Client: A phenylalanine near the N terminus of YhcF, a bacterial GntR-family transcriptional regulator, marks the site my nanobody is modelled against.

The target sequence is: MADFIRIDPTSKVPPYEQIRSIVAIAAANGELPVGYRLPTVRALAGQLSVAVNTVARAYRELEQAGVVETRGRSGTFVAASGDDQRAEALAAARAYAEVISRVGLDHEEAVEILRAALRS

The starting nanobody is: EVKLVESGGGLVQPGGSLRLSCAASGFPFQIYAMGWYRQTPGKQRDLVADIRIFGITNYGDSVKGRFTISRDNTKNTVYLQMNSLKPEDTAVYYCARRLGAYTPAVDYWGQGTQVTVSS

Folding the sequences together gives this model.
């Protein structure tokens, strides 16, 4: 599920920082889509064989940085405010969606228009 | 130091197959999208295929159905399986690390491997 999160136990970098940086980089690169659900703190701690507080610290730091947001019992999700490039792309996408809604254009056609624009 | 090393190129007859490999090192491979590009003399490098960290793939129109990109994050390696090769597939093939999901830009290139499809 979250196989992209790996810890090197021989590294001098603390485990919480390894977790934090992996998630932050993947989000900044756009590889974690907005709304991507991270494993629960307990599940990830079990997966990585680290203390629950290690994962909790990483998630707290990610949330403080705006990389993720916590939605109570629903879990922790990648936030729209990851970086300037992502924020700008999201704003443009929302503007596009508003135009599509206003003119009533078909969803699949709207996606194909975007694909054509990205190809140029 | 980011390093991308391609292998598996060579001479093959039309209709044949080749499998390219790209060994990556110097970065956390599993969190980067990777791609294969190709270039003929005098032309720009064209996207052949790319693959995102969760396995979503994208292909150039001329190779869809014939080529398959895959990755093995445990070996830090990306592959391109090329089937039903045609003379127009002749090119230098480059492994690339993508800058991000929202741009076609590449931030690191390999040295390239030659693929020649000829009788």
């Amino acid at each position: 599920m979250a196989d992209f999160i790996r810890i090197d136990p021989t590294s001098k970098v603390p485990p919480y920082e390894q977790i934090r940086s992996i998630v932050a980089i993947a989000a900044a690169n756009g590889e974690l889509p907005v709304g991507y659900r991270l494993p629960t703190v307990r599940a990830l701690a079990g997966q990585l064989s680290v203390a629950v507080n290690t994962v909790a610290r990483a998630y707290r730091e990610l949330e403080q940085a705006g990389v993720v947001e916590t939605r109570g019992r629903s879990g922790t999700f990648v936030a729209a405010s990851g970086d300037d490039q992502r924020a700008e792309a999201l704003a443009a996408a929302r503007a596009y969606a508003e135009v599509i809604s206003r003119v009533g254009l078909d969803h699949e056609e709207a996606v194909e228009i975007l694909r054509a624009a990205l190809r140029s | 130091e980011v390093k991308l090393v391609e292998s598996g190129g060579g001479l093959v007859q039309p209709g044949g197959s080749l499998r390219l490999s790209c060994a990556a090192s110097g970065f956390p491979f599993q969190i980067y999208a990777m791609g294969w590009y190709r270039q003929t003399p005098g032309k720009q490098r064209d996207l052949v295929a790319d693959i995102r960290i969760f396995g979503i793939t994208n292909y150039g129109d001329s190779v869809k159905g014939r080529f398959t990109i895959s990755r093995d994050n445990t070996k830090n390696t990306v592959y391109l399986q090329m089937n039903s090769l045609k003379p127009e597939d002749t090119a230098v093939y480059y492994c690339a690390r993508r800058l991000g999901a929202y741009t076609p830009a590449v931030d690191y290139w390999g040295q390239g491997t030659q693929v020649t499809v000829s009788s």

How do they meet?

Consultant: Every structure and binding effect I describe is predicted by computation, and none is measured. Numbering runs sequentially along each chain, without an antibody scheme.

That phenylalanine is target Phe4, and the binder surrounds it with Gln30 and Ile31 from CDR1 and Phe54 from CDR2. Ile31 also rests on a target helix at Ile22, Ile25 and Ala26. Binder Arg52 and Ile53 engage Glu31 in the target loop that follows, CDR3 meets target Asn29 and Gly30, and the backbone of framework Asn73 hydrogen-bonds to target Arg6. Each variant is compared with the best design so far, which I call the template.

Client: What does arginine in place of Ala33 do in CDR1?

Consultant: The modelled interaction stays about the same. Alanine only grazes target Glu31, whereas arginine lies against it and forms a salt bridge. Meanwhile, binder Ile31 loses its contact with target Ala26, which may offset the new charge pair. The template keeps alanine.

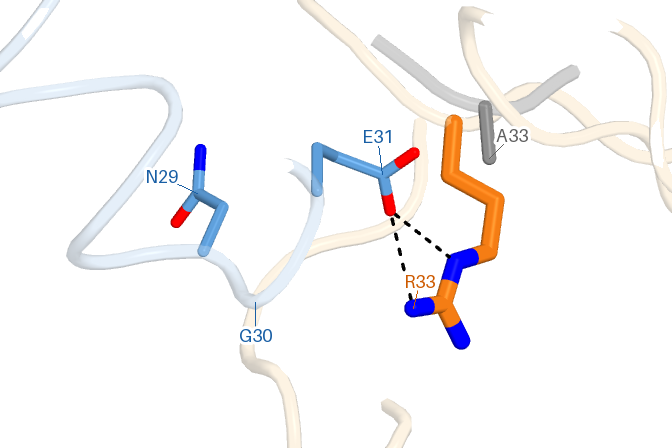
Arginine (new, orange) in place of Ala33 (old, gray), with target Asn29, Gly30 and Glu31 in blue. These views use one predicted model apiece and draw its polar contacts as dashes; some don't hold up in repeat predictions, and the text doesn't count them.

Client: And serine in place of Leu99, in CDR3?

Consultant: The modelled interaction gets much stronger, and this variant becomes the template. Both side chains merely brush target Asn29, so the differences lie elsewhere. Binder Tyr32 gains contact with target Ile25, and the Gly100 backbone hydrogen-bonds to target Asn29, while binder Ala101 gives up its backbone bond to Asn29 and its contact with Gly30. A small polar residue may let the loop settle differently.

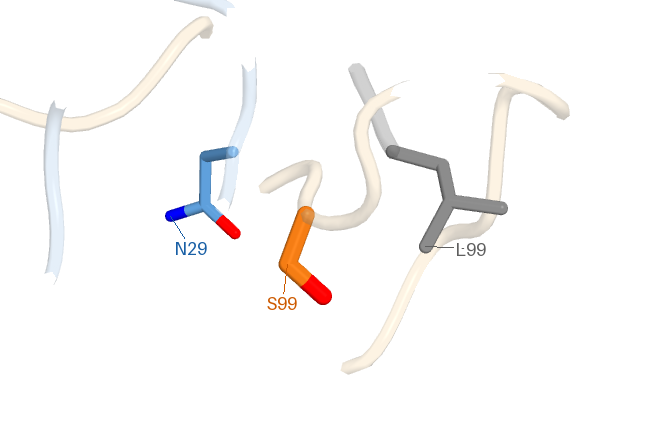
Serine in place of Leu99, beside target Asn29.

Client: How about tyrosine in place of Phe54, in CDR2?

Consultant: That greatly weakens the modelled interaction. Phenylalanine sits against target Phe4, Leu32 and Tyr36, but the tyrosine variant cannot be placed reliably. Its added hydroxyl may be hard to accommodate among those largely nonpolar side chains.

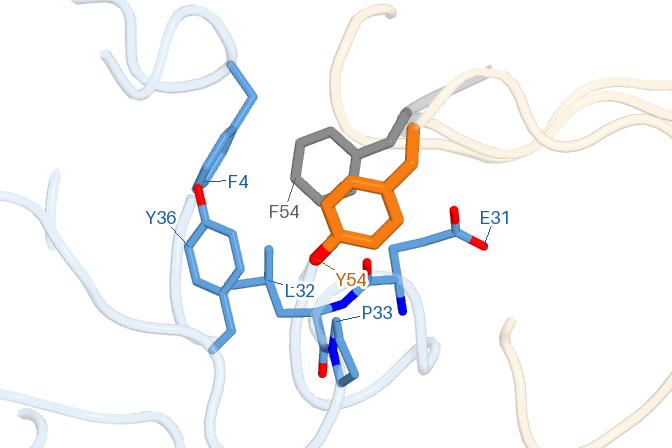
Tyrosine in place of Phe54, overlaid on the template's pose near target Phe4, Leu32 and Tyr36.

Client: What happens with tyrosine in place of Arg52, in the same loop?

Consultant: The modelled interaction is far weaker. Arginine lies against target Glu31 and forms a salt bridge with it. With tyrosine, no dependable arrangement emerges, plausibly because a neutral ring cannot replace that pairing.

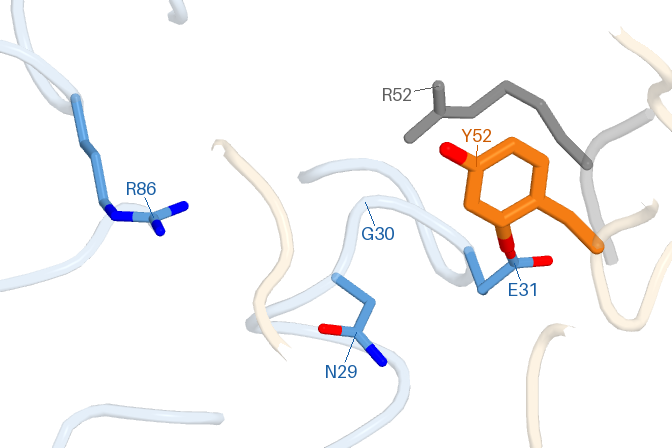
Tyrosine in place of Arg52, with target Asn29, Gly30, Glu31 and Arg86.

Client: What about asparagine in place of Gln30?

Consultant: The modelled interaction gets weaker, so glutamine stays. Both amides hydrogen-bond to the backbone of target Phe4 and lie against Arg6. Asparagine, one carbon shorter, no longer packs against Phe4, and binder Ile31 loses target Ala26. Glutamine's reach seems to allow bonding and packing together.

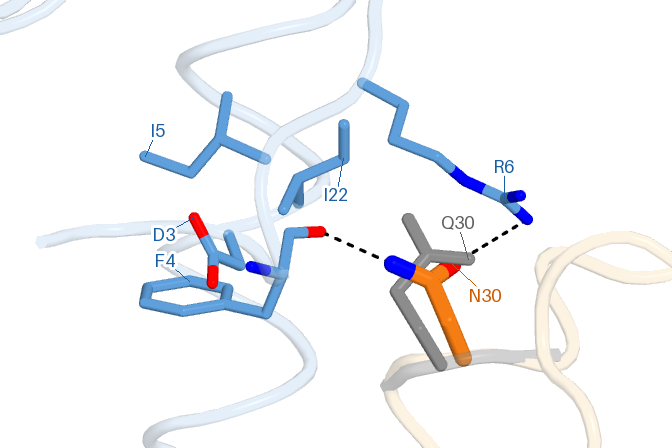
Asparagine in place of Gln30, near target Phe4, Ile5 and Arg6.

Client: Next door, what does leucine in place of Ile31 give?

Consultant: A much weaker modelled interaction. Isoleucine fits against the hydrophobic patch of target Phe4, Ile22, Ile25 and Ala26, while the leucine variant has no trustworthy placement. The two are the same size but branch at different carbons, which suggests that shape matters here.

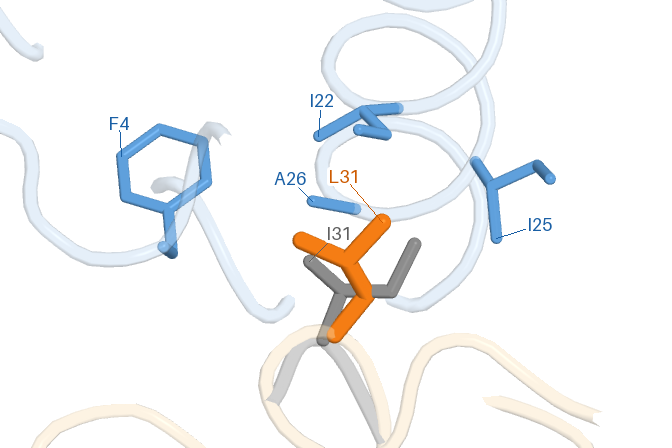
Leucine in place of Ile31, overlaid on the template's pose with target Phe4, Ile22, Ile25 and Ala26.

Client: And methionine in place of Tyr102, in CDR3?

Consultant: The modelled interaction weakens sharply. In the template, tyrosine only skims target Asp84, and methionine makes no consistent contact with the target. Such a small difference in contacts does not explain the loss.

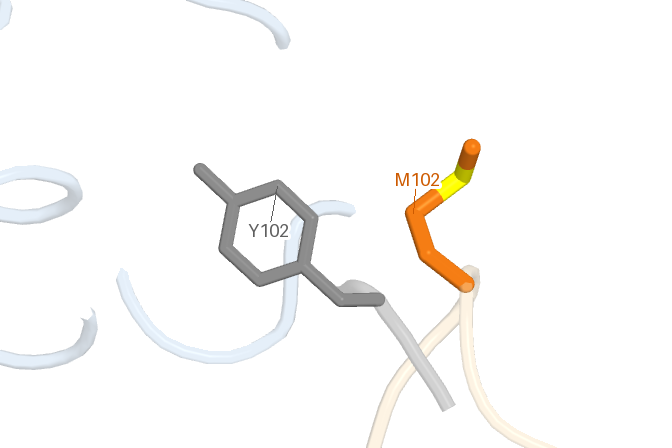
Methionine in place of Tyr102, with the template overlaid on the variant's pose and no target residue close enough to draw.

Client: How does arginine in place of Ile53 fare?

Consultant: It leaves the modelled interaction far weaker. Isoleucine rests on target Glu31 and hydrogen-bonds to it through the backbone, whereas the arginine variant's position is uncertain. Despite the nearby glutamate, this spot may suit a nonpolar side chain better than a bulky, charged one.

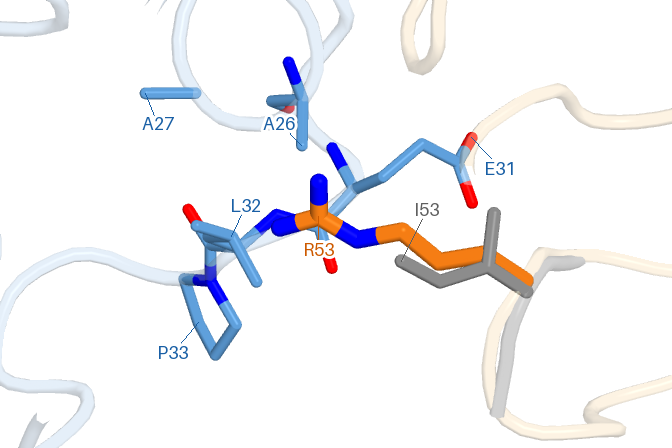
Arginine in place of Ile53, overlaid on the template's pose near target Ala26, Glu31 and Leu32.

Client: What of glutamate in place of Gly100?

Consultant: The modelled interaction becomes much weaker. The glycine backbone hydrogen-bonds to target Asn29, and with glutamate there is no reliable complex to inspect. CDR3 may need glycine's backbone freedom here, or may lack room for a charged side chain.

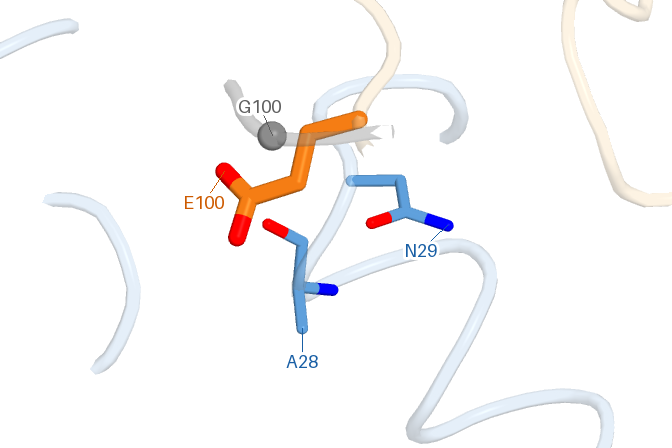
Glutamate in place of Gly100, overlaid on the template's pose beside target Ala28 and Asn29.

Client: What does lysine in place of Arg52 do?

Consultant: It weakens the modelled interaction greatly. Arginine's packing and salt bridge with target Glu31 give way to an uncertain arrangement, although the positive charge is kept. Taken with the tyrosine variant, this points to arginine's reach and its flat guanidinium group, which pairs well with a carboxylate.

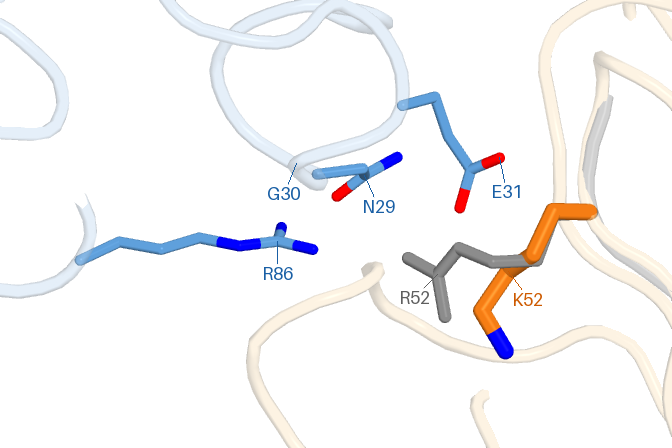
Lysine in place of Arg52, overlaid on the template's pose near target Gly30, Glu31 and Arg86.

Client: And valine in place of Ile31?

Consultant: The modelled interaction is weaker. Valine keeps target Ile22, Ile25 and Ala26 but loses Phe4, and binder Gln30 loses its hydrogen bond to the Phe4 backbone. Target Asn29 now bonds to the backbones of binder Val31 and Ala101 instead of Gly100, and Ala101 settles against target Gly30 and Glu31. Those gains apparently do not make up for the looser hold on Phe4.

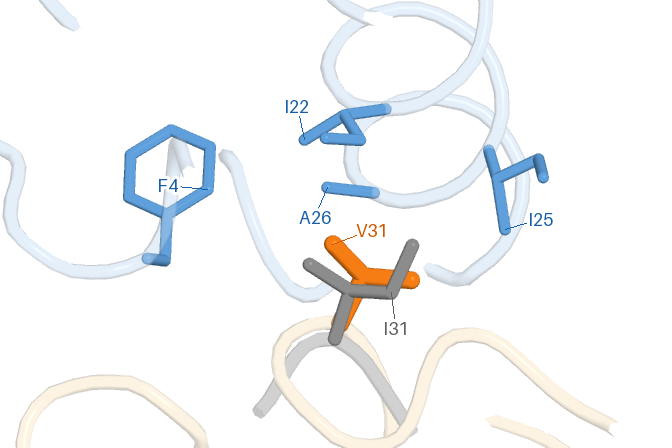
Valine in place of Ile31, with target Phe4, Ile22, Ile25 and Ala26.

Client: How about phenylalanine in place of Tyr102?

Consultant: The modelled interaction comes out far weaker. Where tyrosine grazes target Asp84, phenylalanine lies against Gly30 and Glu88. Binder Ala101 takes over from Gly100 in bonding to target Asn29 and also meets Gly30, while binder Arg52 stops packing against target Glu31. Both phenylalanine and methionine lack tyrosine's hydroxyl, so that group may matter, though no contact shows how.

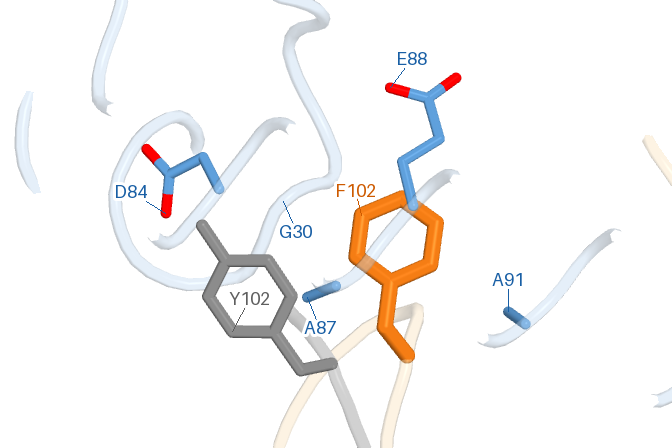
Phenylalanine in place of Tyr102, with the template overlaid on the variant's pose near target Gly30, Asp84 and Glu88.

Client: What comes of lysine in place of Ala33?

Consultant: A weaker modelled interaction. Like alanine, lysine scarcely reaches target Glu31, and it lacks the salt bridge that arginine makes from here. It may bring the cost of a long, charged side chain with nothing in return.

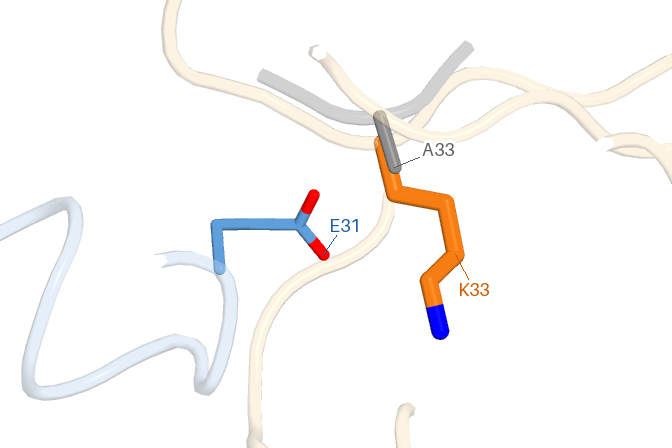
Lysine in place of Ala33, beside target Glu31.

Client: And methionine in place of Ile53?

Consultant: This strengthens the modelled interaction, and the change joins Ser99 in the template. Methionine keeps the packing and backbone hydrogen bond with target Glu31 and also reaches Phe4 and Ala26. In CDR3, Ala101 replaces Gly100 as the backbone partner of target Asn29 and regains contact with Gly30. A flexible, uncharged chain seems able to extend into the hydrophobic patch, where arginine's charge would be poorly tolerated.

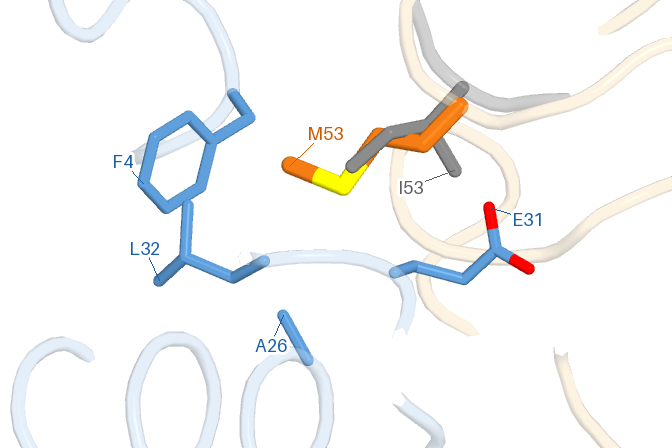
Methionine in place of Ile53, with the earlier binder overlaid on the variant's pose near target Phe4, Ala26, Glu31 and Leu32.

Client: What about methionine in place of Ile31?

Consultant: There the modelled interaction gets much weaker. Isoleucine's fit against target Phe4, Ile22, Ile25 and Ala26 gives way to no dependable placement. Valine, which branches at the beta carbon as isoleucine does, costs less than leucine or methionine, so a compact, beta-branched shape appears to suit this patch.

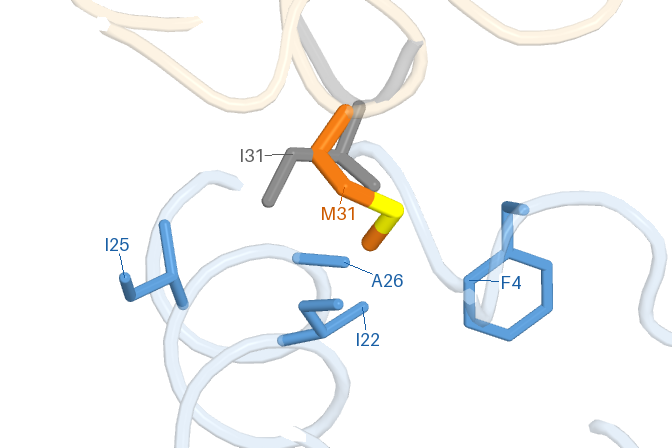
Methionine in place of Ile31, overlaid on the template's pose with target Phe4, Ile22, Ile25 and Ala26.

Client: And glutamate in place of the binder's Ile31?

Consultant: The modelled interaction is again far weaker. Isoleucine covers the hydrophobic patch, while this variant cannot be positioned with confidence. A carboxylate there would probably have to shed its water without finding a compensating partner.

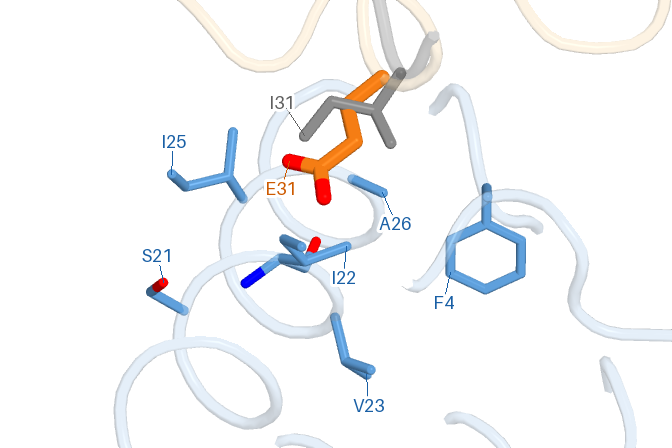
Glutamate in place of Ile31, overlaid on the template's pose near target Phe4, Ile22, Ile25 and Ala26.

Client: What does tryptophan in place of Tyr32 do in CDR1?

Consultant: The modelled interaction gets stronger, and the change is carried forward. Tyrosine lies against target Ile25, whereas tryptophan spans both Ile25 and Asn29. The backbone of binder Ile31 also gains a hydrogen bond to Asn29. The larger ring probably covers more of the helix and helps seat CDR1.

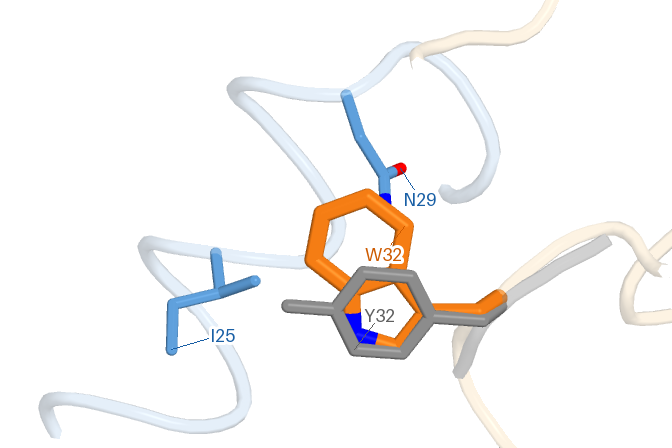
Tryptophan in place of Tyr32, with target Ile25 and Asn29.

Client: Which design ranks highest overall?

Consultant: The one with tryptophan in place of Tyr32, methionine in place of Ile53 and serine in place of Leu99. Its modelled interaction is much stronger than the starting design's, and its interface is predicted with confidence.

Its sequence is: EVKLVESGGGLVQPGGSLRLSCAASGFPFQIWAMGWYRQTPGKQRDLVADIRMFGITNYGDSVKGRFTISRDNTKNTVYLQMNSLKPEDTAVYYCARRSGAYTPAVDYWGQGTQVTVSS

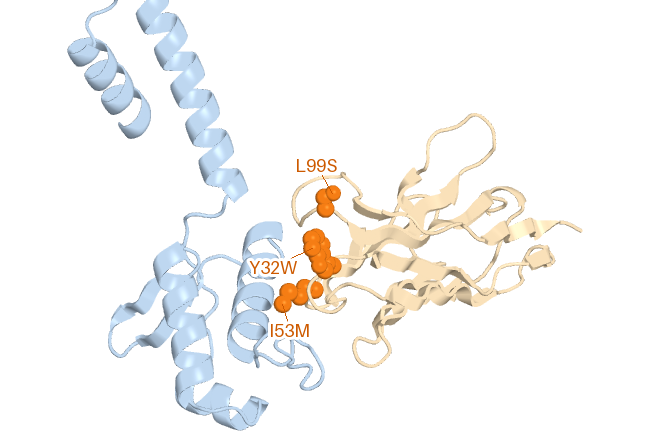
The whole final complex, with the target pale blue, the binder pale orange and the side chains that differ from the start as orange spheres.

Client: So what does this target want from a binder?

Consultant: The predictions favor closely fitted nonpolar cover for target Phe4 and the neighbouring helix. On the binder, that means isoleucine at 31, a broad tryptophan at 32 and a flexible methionine at 53, with Phe54 against target Leu32 and Tyr36.

Around that core they favor specific polar partners: binder Gln30 for the backbone of target Phe4, and Arg52 for target Glu31. The binder's backbone adds hydrogen bonds from Ile31 and Ala101 to target Asn29, and from Asn73 to target Arg6. In CDR3 they prefer a small serine at 99, glycine at 100 and tyrosine at 102, although the tyrosine's role is unexplained.

They argue against charge at binder positions 31, 53 and 100, and show no benefit from a long basic residue at 33. They also discourage treating similar residues as interchangeable: asparagine at 30, leucine or valine at 31, lysine at 52, tyrosine at 54 and phenylalanine at 102 all weaken the modelled interaction.